# Binder variants against a *Burkholderia glumae* SAM-dependent methyltransferase

The surface covered by this binder was a mostly greasy patch with acidic residues around it. One exposed strand of the target ran through the middle, flanked by a loop bearing two neighboring phenylalanines. The target was a class I SAM-dependent methyltransferase from *Burkholderia glumae*, possibly one domain of it, and the binder was a 70-residue minibinder. Structures and shifts in binding alike were computed, never measured, so whether any of these designs really binds is unknown.

Target sequence: MTKPLSSNTLQKIPDSFFDLVYIDAAHAYDEVKEDAKLSSRKLKHDGIIIFNDYIMYDPFVKAEYGIVPVVNEMVVNQGWKVIGFALQKDMFCDIAIQRQ

Starting binder sequence: QRLFELARAGKKPILVRRKKGASNEDFRALVRAIAERFAAIDITIHVFDANGNELMRLTSDDSERVDEIQ

The predicted pose of the binder on its target:
């Protein structure tokens, strides 16, 4: 068996490997931005990223949710387009984007 | 335009990334919802934790095994 013991990490996956990436988004802008950056590297050029919890603000943390500004920067500044949007319970939403 | 339509191509590798601090119950629910959405399609779901370690791989026949996520 050639499977490595603890070496199955996302960083070892080849770039442009996944057709779809689903990000269970963190609240903090910097964390979401890093997740999106790594995930887009691992995503095929014509692949799709889906972000969970596309909402503007969390009143319990007293902070803006980082998911909205990260996704908006990708769409406005980085050549992505919104291709889908699905409401979930409690007004949280998934948003799907793809490179143009 | 729906996620379901995008997954029709079959045998797609899909990444699911767990966020820091997600409860096991919430994350299991998320992975189950994704797996059930695509259950009729040949896909492989690669599930990773917030540190980038692979937790499991699920195929279209394995969606019930999401309960094994810790």
């Amino acid at each position: 068996m050639t499977k490595p013991l603890s070496s199955n990490t996302l960083q070892k996956i080849p770039d442009s490997f996944f057709d779809l990436v689903y990000i269970d988004a963190a609240h903090a802008y910097d964390e979401v931005k890093e997740d999106a950056k790594l995930s887009s590297r691992k995503l095929k050029h014509d692949g799709i990223i889906i972000f969970n919890d596309y909402i503007m603000y969390d009143p319990f943390v007293k902070a803006e949710y980082g998911i909205v500004p990260v996704v908006n920067e990708m769409v406005v500044n980085q050549g992505w387009k919104v291709i889908g949007f699905a409401l979930q319970k409690d007004m949280f939403c998934d948003i799907a984007i793809q490179r143009q | 335009q729906r996620l379901f339509e995008l997954a029709r191509a079959g045998k797609k590798p899909i990444l699911v990334r767990r966020k820091k601090g997600a409860s096991n119950e919430d994350f299991r629910a998320l992975v189950r919802a994704i797996a059930e959405r695509f259950a009729a399609i040949d896909i492989t779901i690669h599930v990773f934790d917030a540190n980038g370690n692979e937790l499991m791989r699920l195929t279209s026949d394995d969606s019930e095994r999401v309960d094994e996520i810790q």

In the starting model, the binder's first strand ran along the target's L20 to D24. Binder L15 shared backbone hydrogen bonds with L20 and Y22, and R17 did the same with Y22 and D24 while its charge paired with D35. K19 reached D24, A25 and D53. From the binder's first helix, L30, I34 and F38 covered Y22, D24 and L20. On its second strand, H46 sat against F17 and F18, and F48 against T9, L10 and I13. The G52 and E54 loop met L10 and N8. "The working design" below means the best design so far, and each variant was compared with it.

## L to M at position 6, R to M at position 17, I to Y at position 34

The variant with M6, M17 and Y34 was predicted to bind the target less tightly than the working design, which stayed unchanged. Before the mutations, loop residue L6 grazed the target's I48 and I83, R17 paired with D35, and I34 lay on Y22. The model could not place the variant reliably, so its new contacts are unknown. Nothing here shows which of the three mutations mattered.

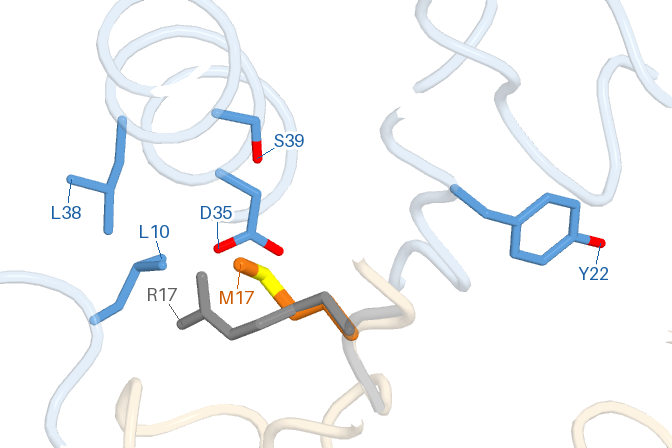
Close-up of R to M at position 17, with the old side chain in gray, the new one in orange and target residues L10, Y22, D35, L38 and S39 in blue. In every panel, a dashed line is a polar contact in that particular model; some don't hold up in repeat predictions, and the text doesn't count them.

## K to I at position 12, H to Y at position 46, E to D at position 64

Together, I12, Y46 and D64 were predicted to be binding-neutral, and the working design was kept. On strand 1, I12 still lay against the target's D19, as K12 had. On strand 2, Y46 covered F17 and F18 just as H46 had, probably because one aromatic ring replaced another. Position 64, on the second helix, had no steady contact with the target before or after.

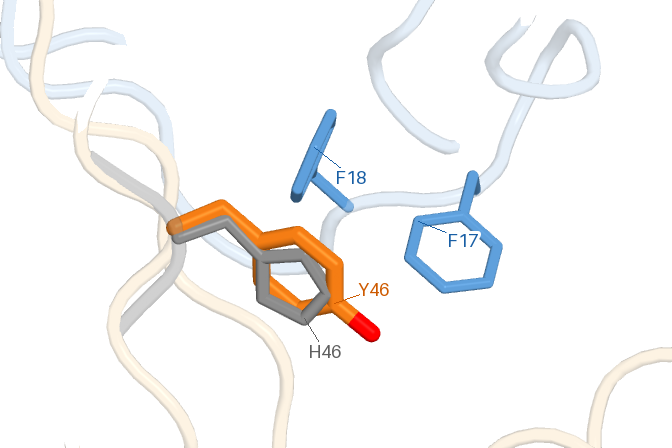
Close-up of H to Y at position 46, with target residues F17 and F18 drawn.

## L to W at position 3, I to T at position 34, E to Q at position 54

With W3, T34 and Q54 in place, affinity for the target would probably decrease, so none of the three was carried forward. L3 had only skimmed the target's A96, while I34 covered Y22 and loop residue E54 held N8 through its backbone. No trustworthy arrangement emerged for the variant. The smaller, more polar T34 may have offered Y22 less greasy surface, but the three mutations were not separated.

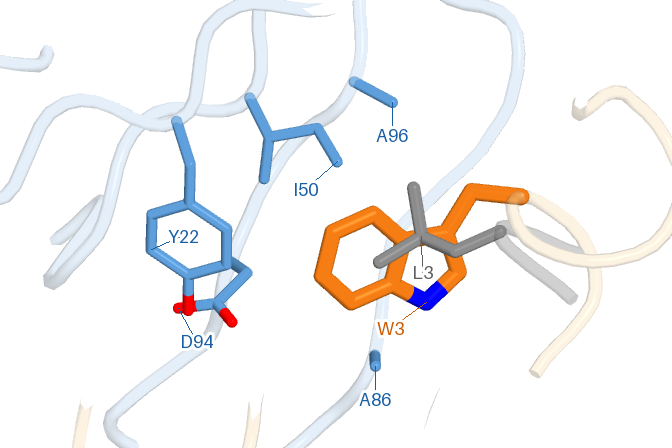
Close-up of L to W at position 3, with target residues Y22, I50, A86, D94 and A96 drawn.

## R to L at position 17, A to R at position 33, H to Y at position 46

For L17, R33 and Y46 together, predicted binding to the target was far higher, and all three entered the working design. L17 kept the backbone bonds to Y22 and D24 and lay against D35, though the charge pairing was gone. On helix 1, A33 had touched nothing, whereas R33 brushed the target's N52 and Q88. Y46 again covered F17 and F18. The long, polar R33 may have suited those polar neighbors, but the gain belongs to the set.

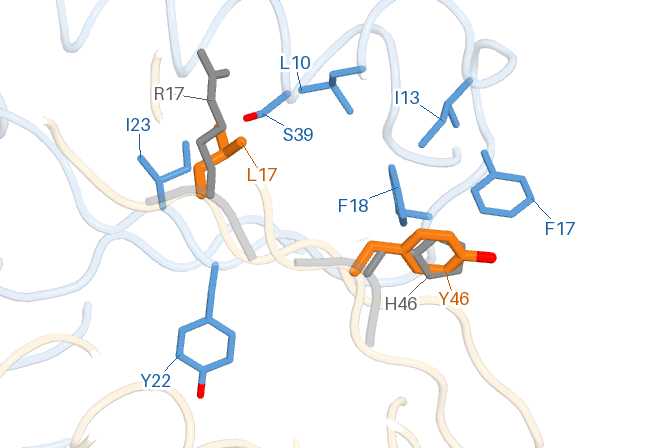
Close-up of R to L at position 17 and H to Y at position 46, with target residues L10, I13, F17, F18, Y22, I23 and S39 drawn.

## L to V at position 6, R to A at position 33, Y to H at position 46

When V6, A33 and H46 were introduced into the working design, predicted binding declined steeply, and the design stayed as it was. Two of these mutations undid recent ones, removing R33 from the neighborhood of the target's N52 and Q88 and Y46 from F17 and F18. L6 had no steady contact to lose. The model gave no dependable placement for the variant. L17 was still present, so it was probably not enough by itself to hold the earlier gain, although V6 clouds the comparison.

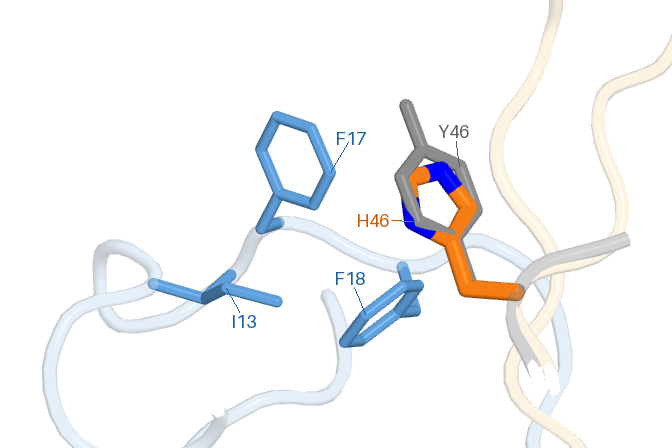
Close-up of Y to H at position 46, with target residues I13, F17 and F18 drawn.

## R to L at position 37, F to H at position 38

The variant with L37 and H38 was predicted to bind the target much less tightly than the working design, which was retained. On helix 1, F38 had covered the target's L20, and H38 reached nothing. R37 had only skimmed Y22, and L37 lost even that. Elsewhere, K19 gave up its packing on D24 and its charge pairing with D53. Histidine is smaller and more polar than phenylalanine, so it was probably a poorer partner for L20.

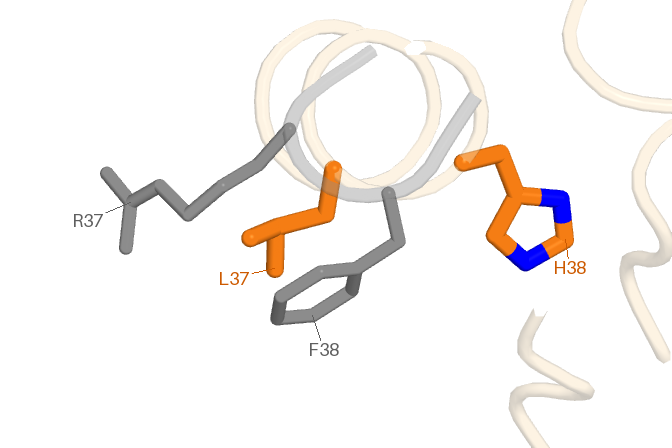
Close-up of F to H at position 38 and R to L at position 37, with the old binder laid onto the new pose and no target residue close enough to be drawn.

## K to Y at position 12, K to T at position 19, F to M at position 48

The set of Y12, T19 and M48 was predicted to be a large loss for binding, and it was dropped. Y12 stayed against the target's D19. T19 kept its place by D24, A25 and A26, with its side chain now bonded to the backbone of D24, but K19's charge pairing with D53 disappeared. M48 held L10 and I13 and let go of T9. Methionine has no aromatic ring, which may have weakened this greasy contact.

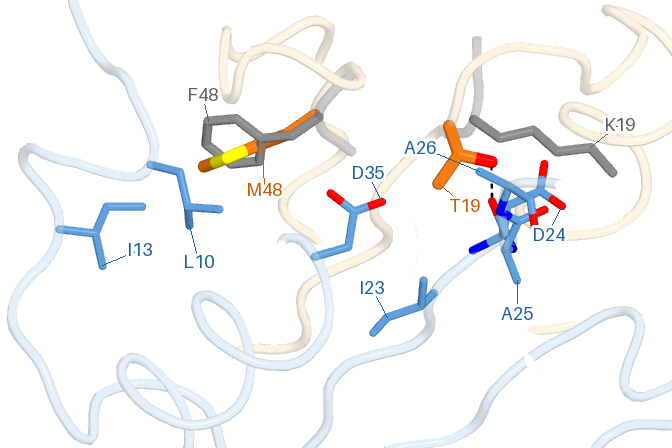
Close-up of K to T at position 19 and F to M at position 48, with target residues L10, I13, I23, D24, A25, A26 and D35 drawn.

## R to D at position 18, L to N at position 55, R to Y at position 57

With D18, N55 and Y57, affinity for the target would probably decrease greatly, and the working design was left alone. Loop residue R18 had skimmed the target's D24, R57 on strand 3 had skimmed M1, and L55 had touched nothing steadily. The variant's pose was too uncertain to read. Swapping a positive charge for a negative one beside D24 probably invited repulsion, though the other two mutations may also have contributed.

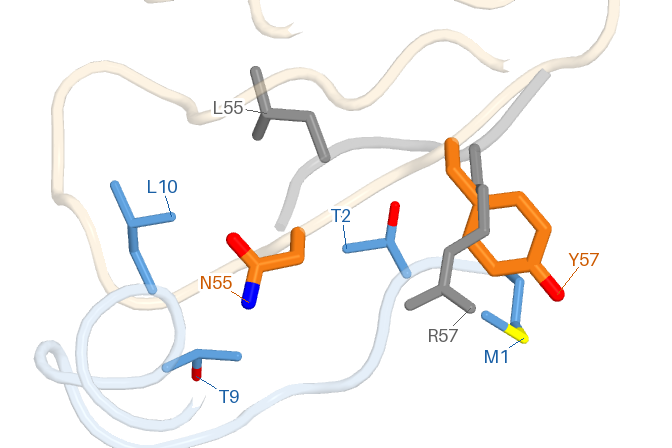
Close-up of L to N at position 55 and R to Y at position 57, with the variant laid onto the earlier design's pose and target residues M1, T2, T9 and L10 drawn.

## A to S at position 22, T to G at position 59

For S22 and G59, predicted binding to the target was higher, and both joined the working design. S22, in a loop, brushed the target's D24 much as A22 had, and position 59 made no steady contact either way. E54 regained its packing on N8, while K19 lost its charge pairing with D53. These small differences do not account for the gain.

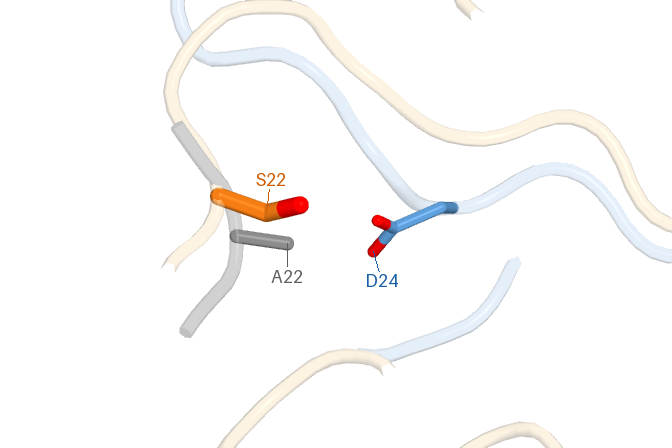
Close-up of A to S at position 22, with target residue D24 drawn.

## K to R at position 19, L to A at position 30, Y to I at position 46

When R19, A30 and I46 were introduced into the working design, predicted binding fell sharply, so all three were discarded. R19 kept a backbone bond to the target's D24 and its contact with A25 and A26. A30 moved from D24 and N52 to Y22. I46 lost F17 and only brushed F18, probably because it has no aromatic ring to set against them. E54 also lost its hold on N8.

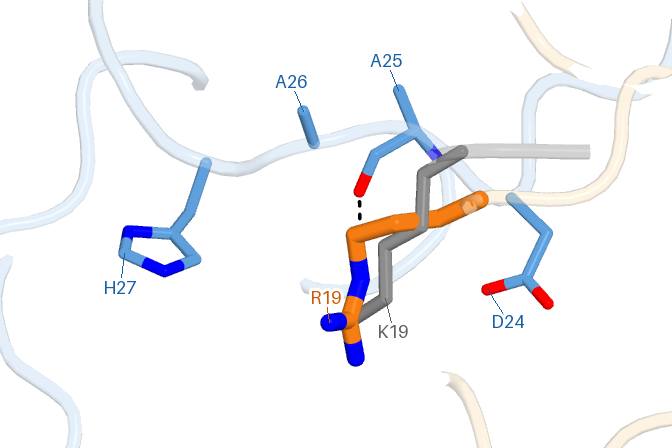
Close-up of K to R at position 19, with target residues D24, A25, A26 and H27 drawn.

## K to I at position 12, N to D at position 51

The variant with I12 and D51 was predicted to bind the target less tightly than the working design, which went forward unaltered. In this version of the working design, K12 both lay against the target's D19 and paired with its charge. I12 kept only the packing. Position 51, in a loop, had no steady contact before or after. The lost charge pairing probably contributed, although I12 had appeared earlier in a neutral set.

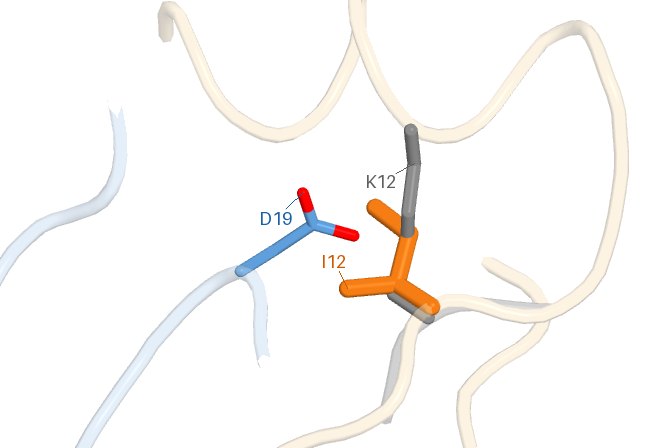
Close-up of K to I at position 12, with target residue D19 drawn.

## R to N at position 18, K to N at position 19, R to N at position 33

The three asparagines, N18, N19 and N33, were together predicted to be a large loss for binding, and none was kept. R33 had by now formed a hydrogen bond to the target's N52 and a charge pair with D94, and N33 made neither. N19 held on to D24, A25 and A26 and added a bond to D35, while N18 still skimmed D24. Asparagine is shorter than arginine and uncharged, which probably explains the empty space at position 33.

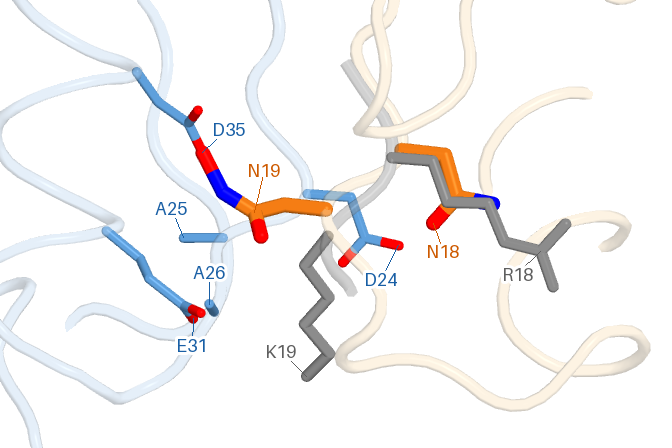
Close-up of K to N at position 19 and R to N at position 18, with target residues D24, A25, A26, E31 and D35 drawn.

## P to D at position 13, R to I at position 18, E to A at position 54

With D13, I18 and A54, affinity for the target would probably fall a long way, and the working design stood. D13 still covered the target's F17 and F18 and even gained backbone bonding, but it set a negative charge near D19, where repulsion was likely. A54 lost one hydrogen bond to N8, and K19 and F27 both drew away from D24. The mutations were not tested apart.

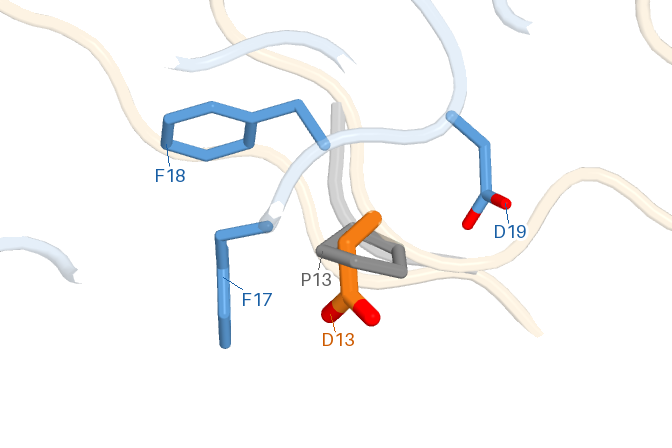
Close-up of P to D at position 13, with target residues F17, F18 and D19 drawn.

## L to P at position 6, K to N at position 11, F to Y at position 38

For P6, N11 and Y38, predicted binding to the target was higher, and all three were carried forward. Y38 covered the target's L20 as F38 had, presumably because it kept the aromatic ring. Positions 6 and 11, both in loops, had no steady contact before or after. The contacts therefore do not reveal where the gain came from.

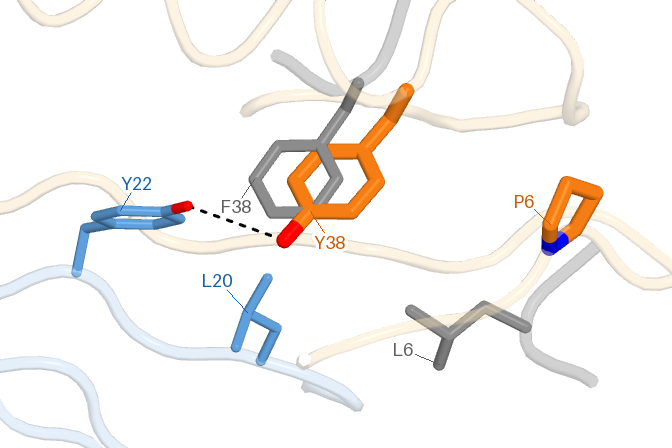
Close-up of F to Y at position 38 and L to P at position 6, with target residues L20 and Y22 drawn.

## I to Y at position 14, L to V at position 17, N to F at position 53

When Y14, V17 and F53 were introduced into the working design, predicted binding declined greatly, and the set was rejected. Y14 gained the target's D19 alongside L20, F53 gained T9 and I13, and V17 swapped D35 for I23. The binder also shifted, costing L15 its contact with L10 and K19 a backbone bond to D24. The two bulkier side chains may have forced that shift, so the added contacts came at a price.

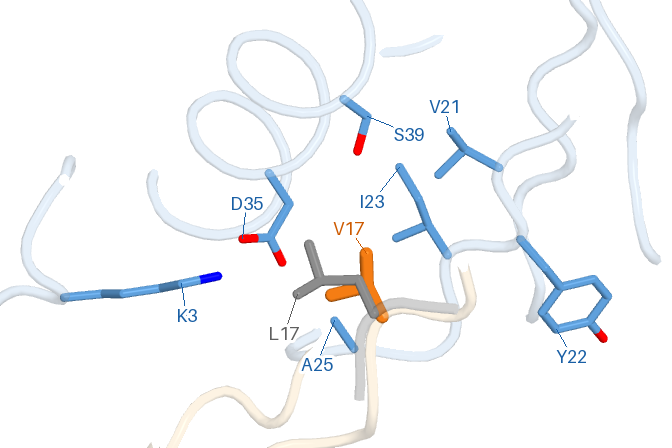
Close-up of L to V at position 17, with target residues K3, V21, Y22, I23, A25, D35 and S39 drawn.

## E to A at position 5, S to A at position 63

The variant with A5 and A63 was predicted to bind the target about as tightly as the working design, which was kept. Neither loop residue E5 nor helix 2 residue S63 had a steady contact with the target, and the alanines made none, which probably explains the small effect.

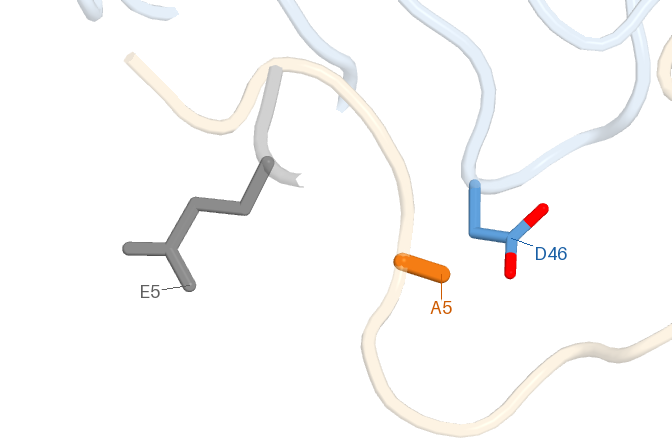
Close-up of E to A at position 5, with the old binder laid onto the new pose and target residue D46 drawn.

## K to F at position 19, F to M at position 27, R to K at position 33

F19, M27 and K33 were together predicted to be a loss for binding, and the working design did not change. F19 kept the target's D24, A25 and A26 and added H27, and M27 still lay on D24. K33, however, lost the bond to N52 and merely skimmed D94. Lysine carries the same charge as arginine but is shorter, which may have limited its reach.

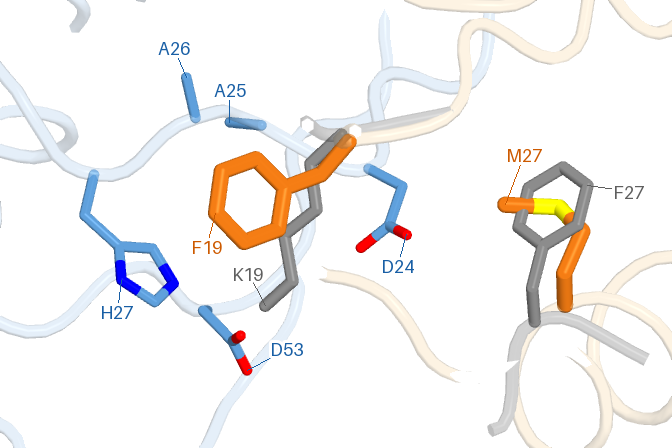
Close-up of K to F at position 19 and F to M at position 27, with target residues D24, A25, A26, H27 and D53 drawn.

## L to A at position 15, K to L at position 19, R to D at position 57

With A15, L19 and D57, affinity for the target would probably drop substantially, so the set was not adopted. A15 kept its backbone bonds to the target's L20 and Y22 but lost L10, probably because alanine is so small. L19 stayed by D24, A25 and A26, and D57 no longer brushed N8. The binder shifted as well, and R33 lost its pairing with D94.

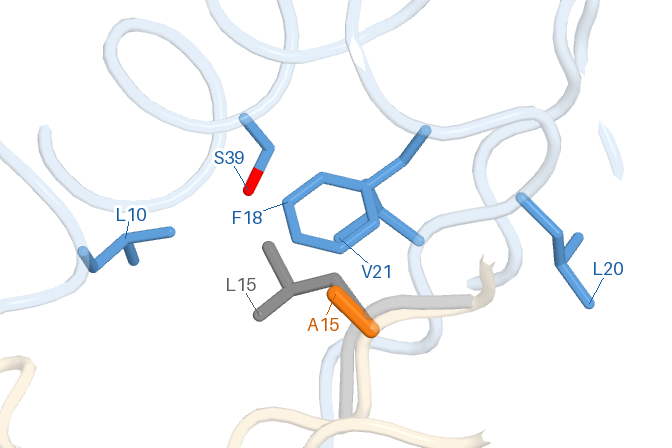
Close-up of L to A at position 15, with target residues L10, F18, L20, V21 and S39 drawn.

## R to L at position 18, I to L at position 34

For L18 and L34, predicted binding to the target was far lower, and the working design held its place. L34 gave up the target's Y22 and only skimmed L20. L18 brushed D24 and A25, but without the positive charge that probably suited D24. The pose moved too, and L30 came away from D24.

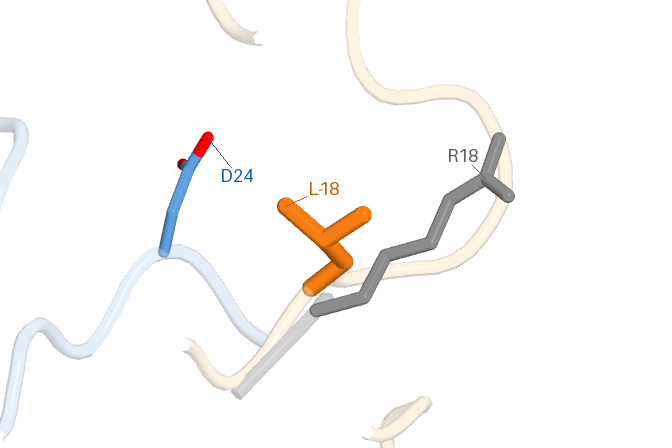
Close-up of R to L at position 18, with target residue D24 drawn.

## The best design

The best design was the one that took up P6, N11 and Y38. Relative to the start it also carried L17, S22, R33, Y46 and G59, and its predicted binding was far stronger.

Best binder sequence: QRLFEPARAGNKPILVLRKKGSSNEDFRALVRRIAERYAAIDITIYVFDANGNELMRLGSDDSERVDEIQ

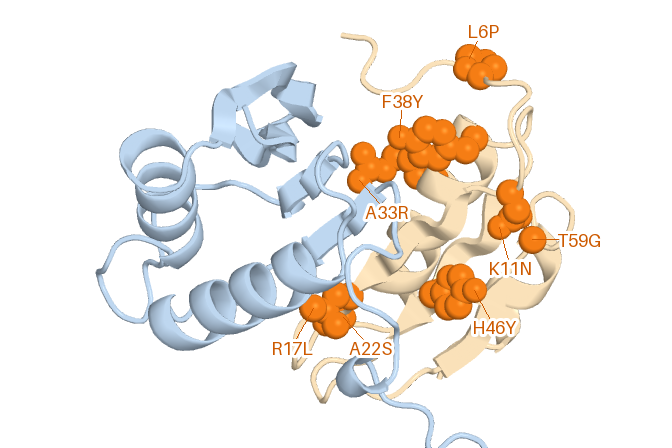
The whole final complex, with the target in pale blue, the binder in pale orange and the side chains that differ from the start as orange spheres.

## What this target wants from a binder

Every variant changed at least two positions, so these lessons are leanings. The predictions favor a first strand that pairs by backbone with the target's L20, Y22 and D24, with leucine at 15 and 17. Smaller A15 lost L10, and M17 and V17 appeared only in losing sets. Acid at position 13, near D19, is best avoided.

Against F17 and F18, they favor an aromatic residue at 46, with tyrosine in the best design. Phenylalanine at 48 suits T9, L10 and I13. On helix 1, an aromatic residue at 38 suits L20, and isoleucine at 34 suits Y22, since Y, T and L there all came with losses.

Around the acidic rim, they favor arginine at 33 for N52 and D94, and positive charge at 18 and 19 near D24. Lysine at 19 was never bettered, even by arginine, though always in mixed sets. Lysine at 12 may help beside D19, but that evidence is divided. Glutamate at 54, by N8, is also worth keeping.

Positions 5 and 63, away from the interface, appear free to vary. The changes at 6, 11, 22 and 59 came with gains that the contacts leave unexplained.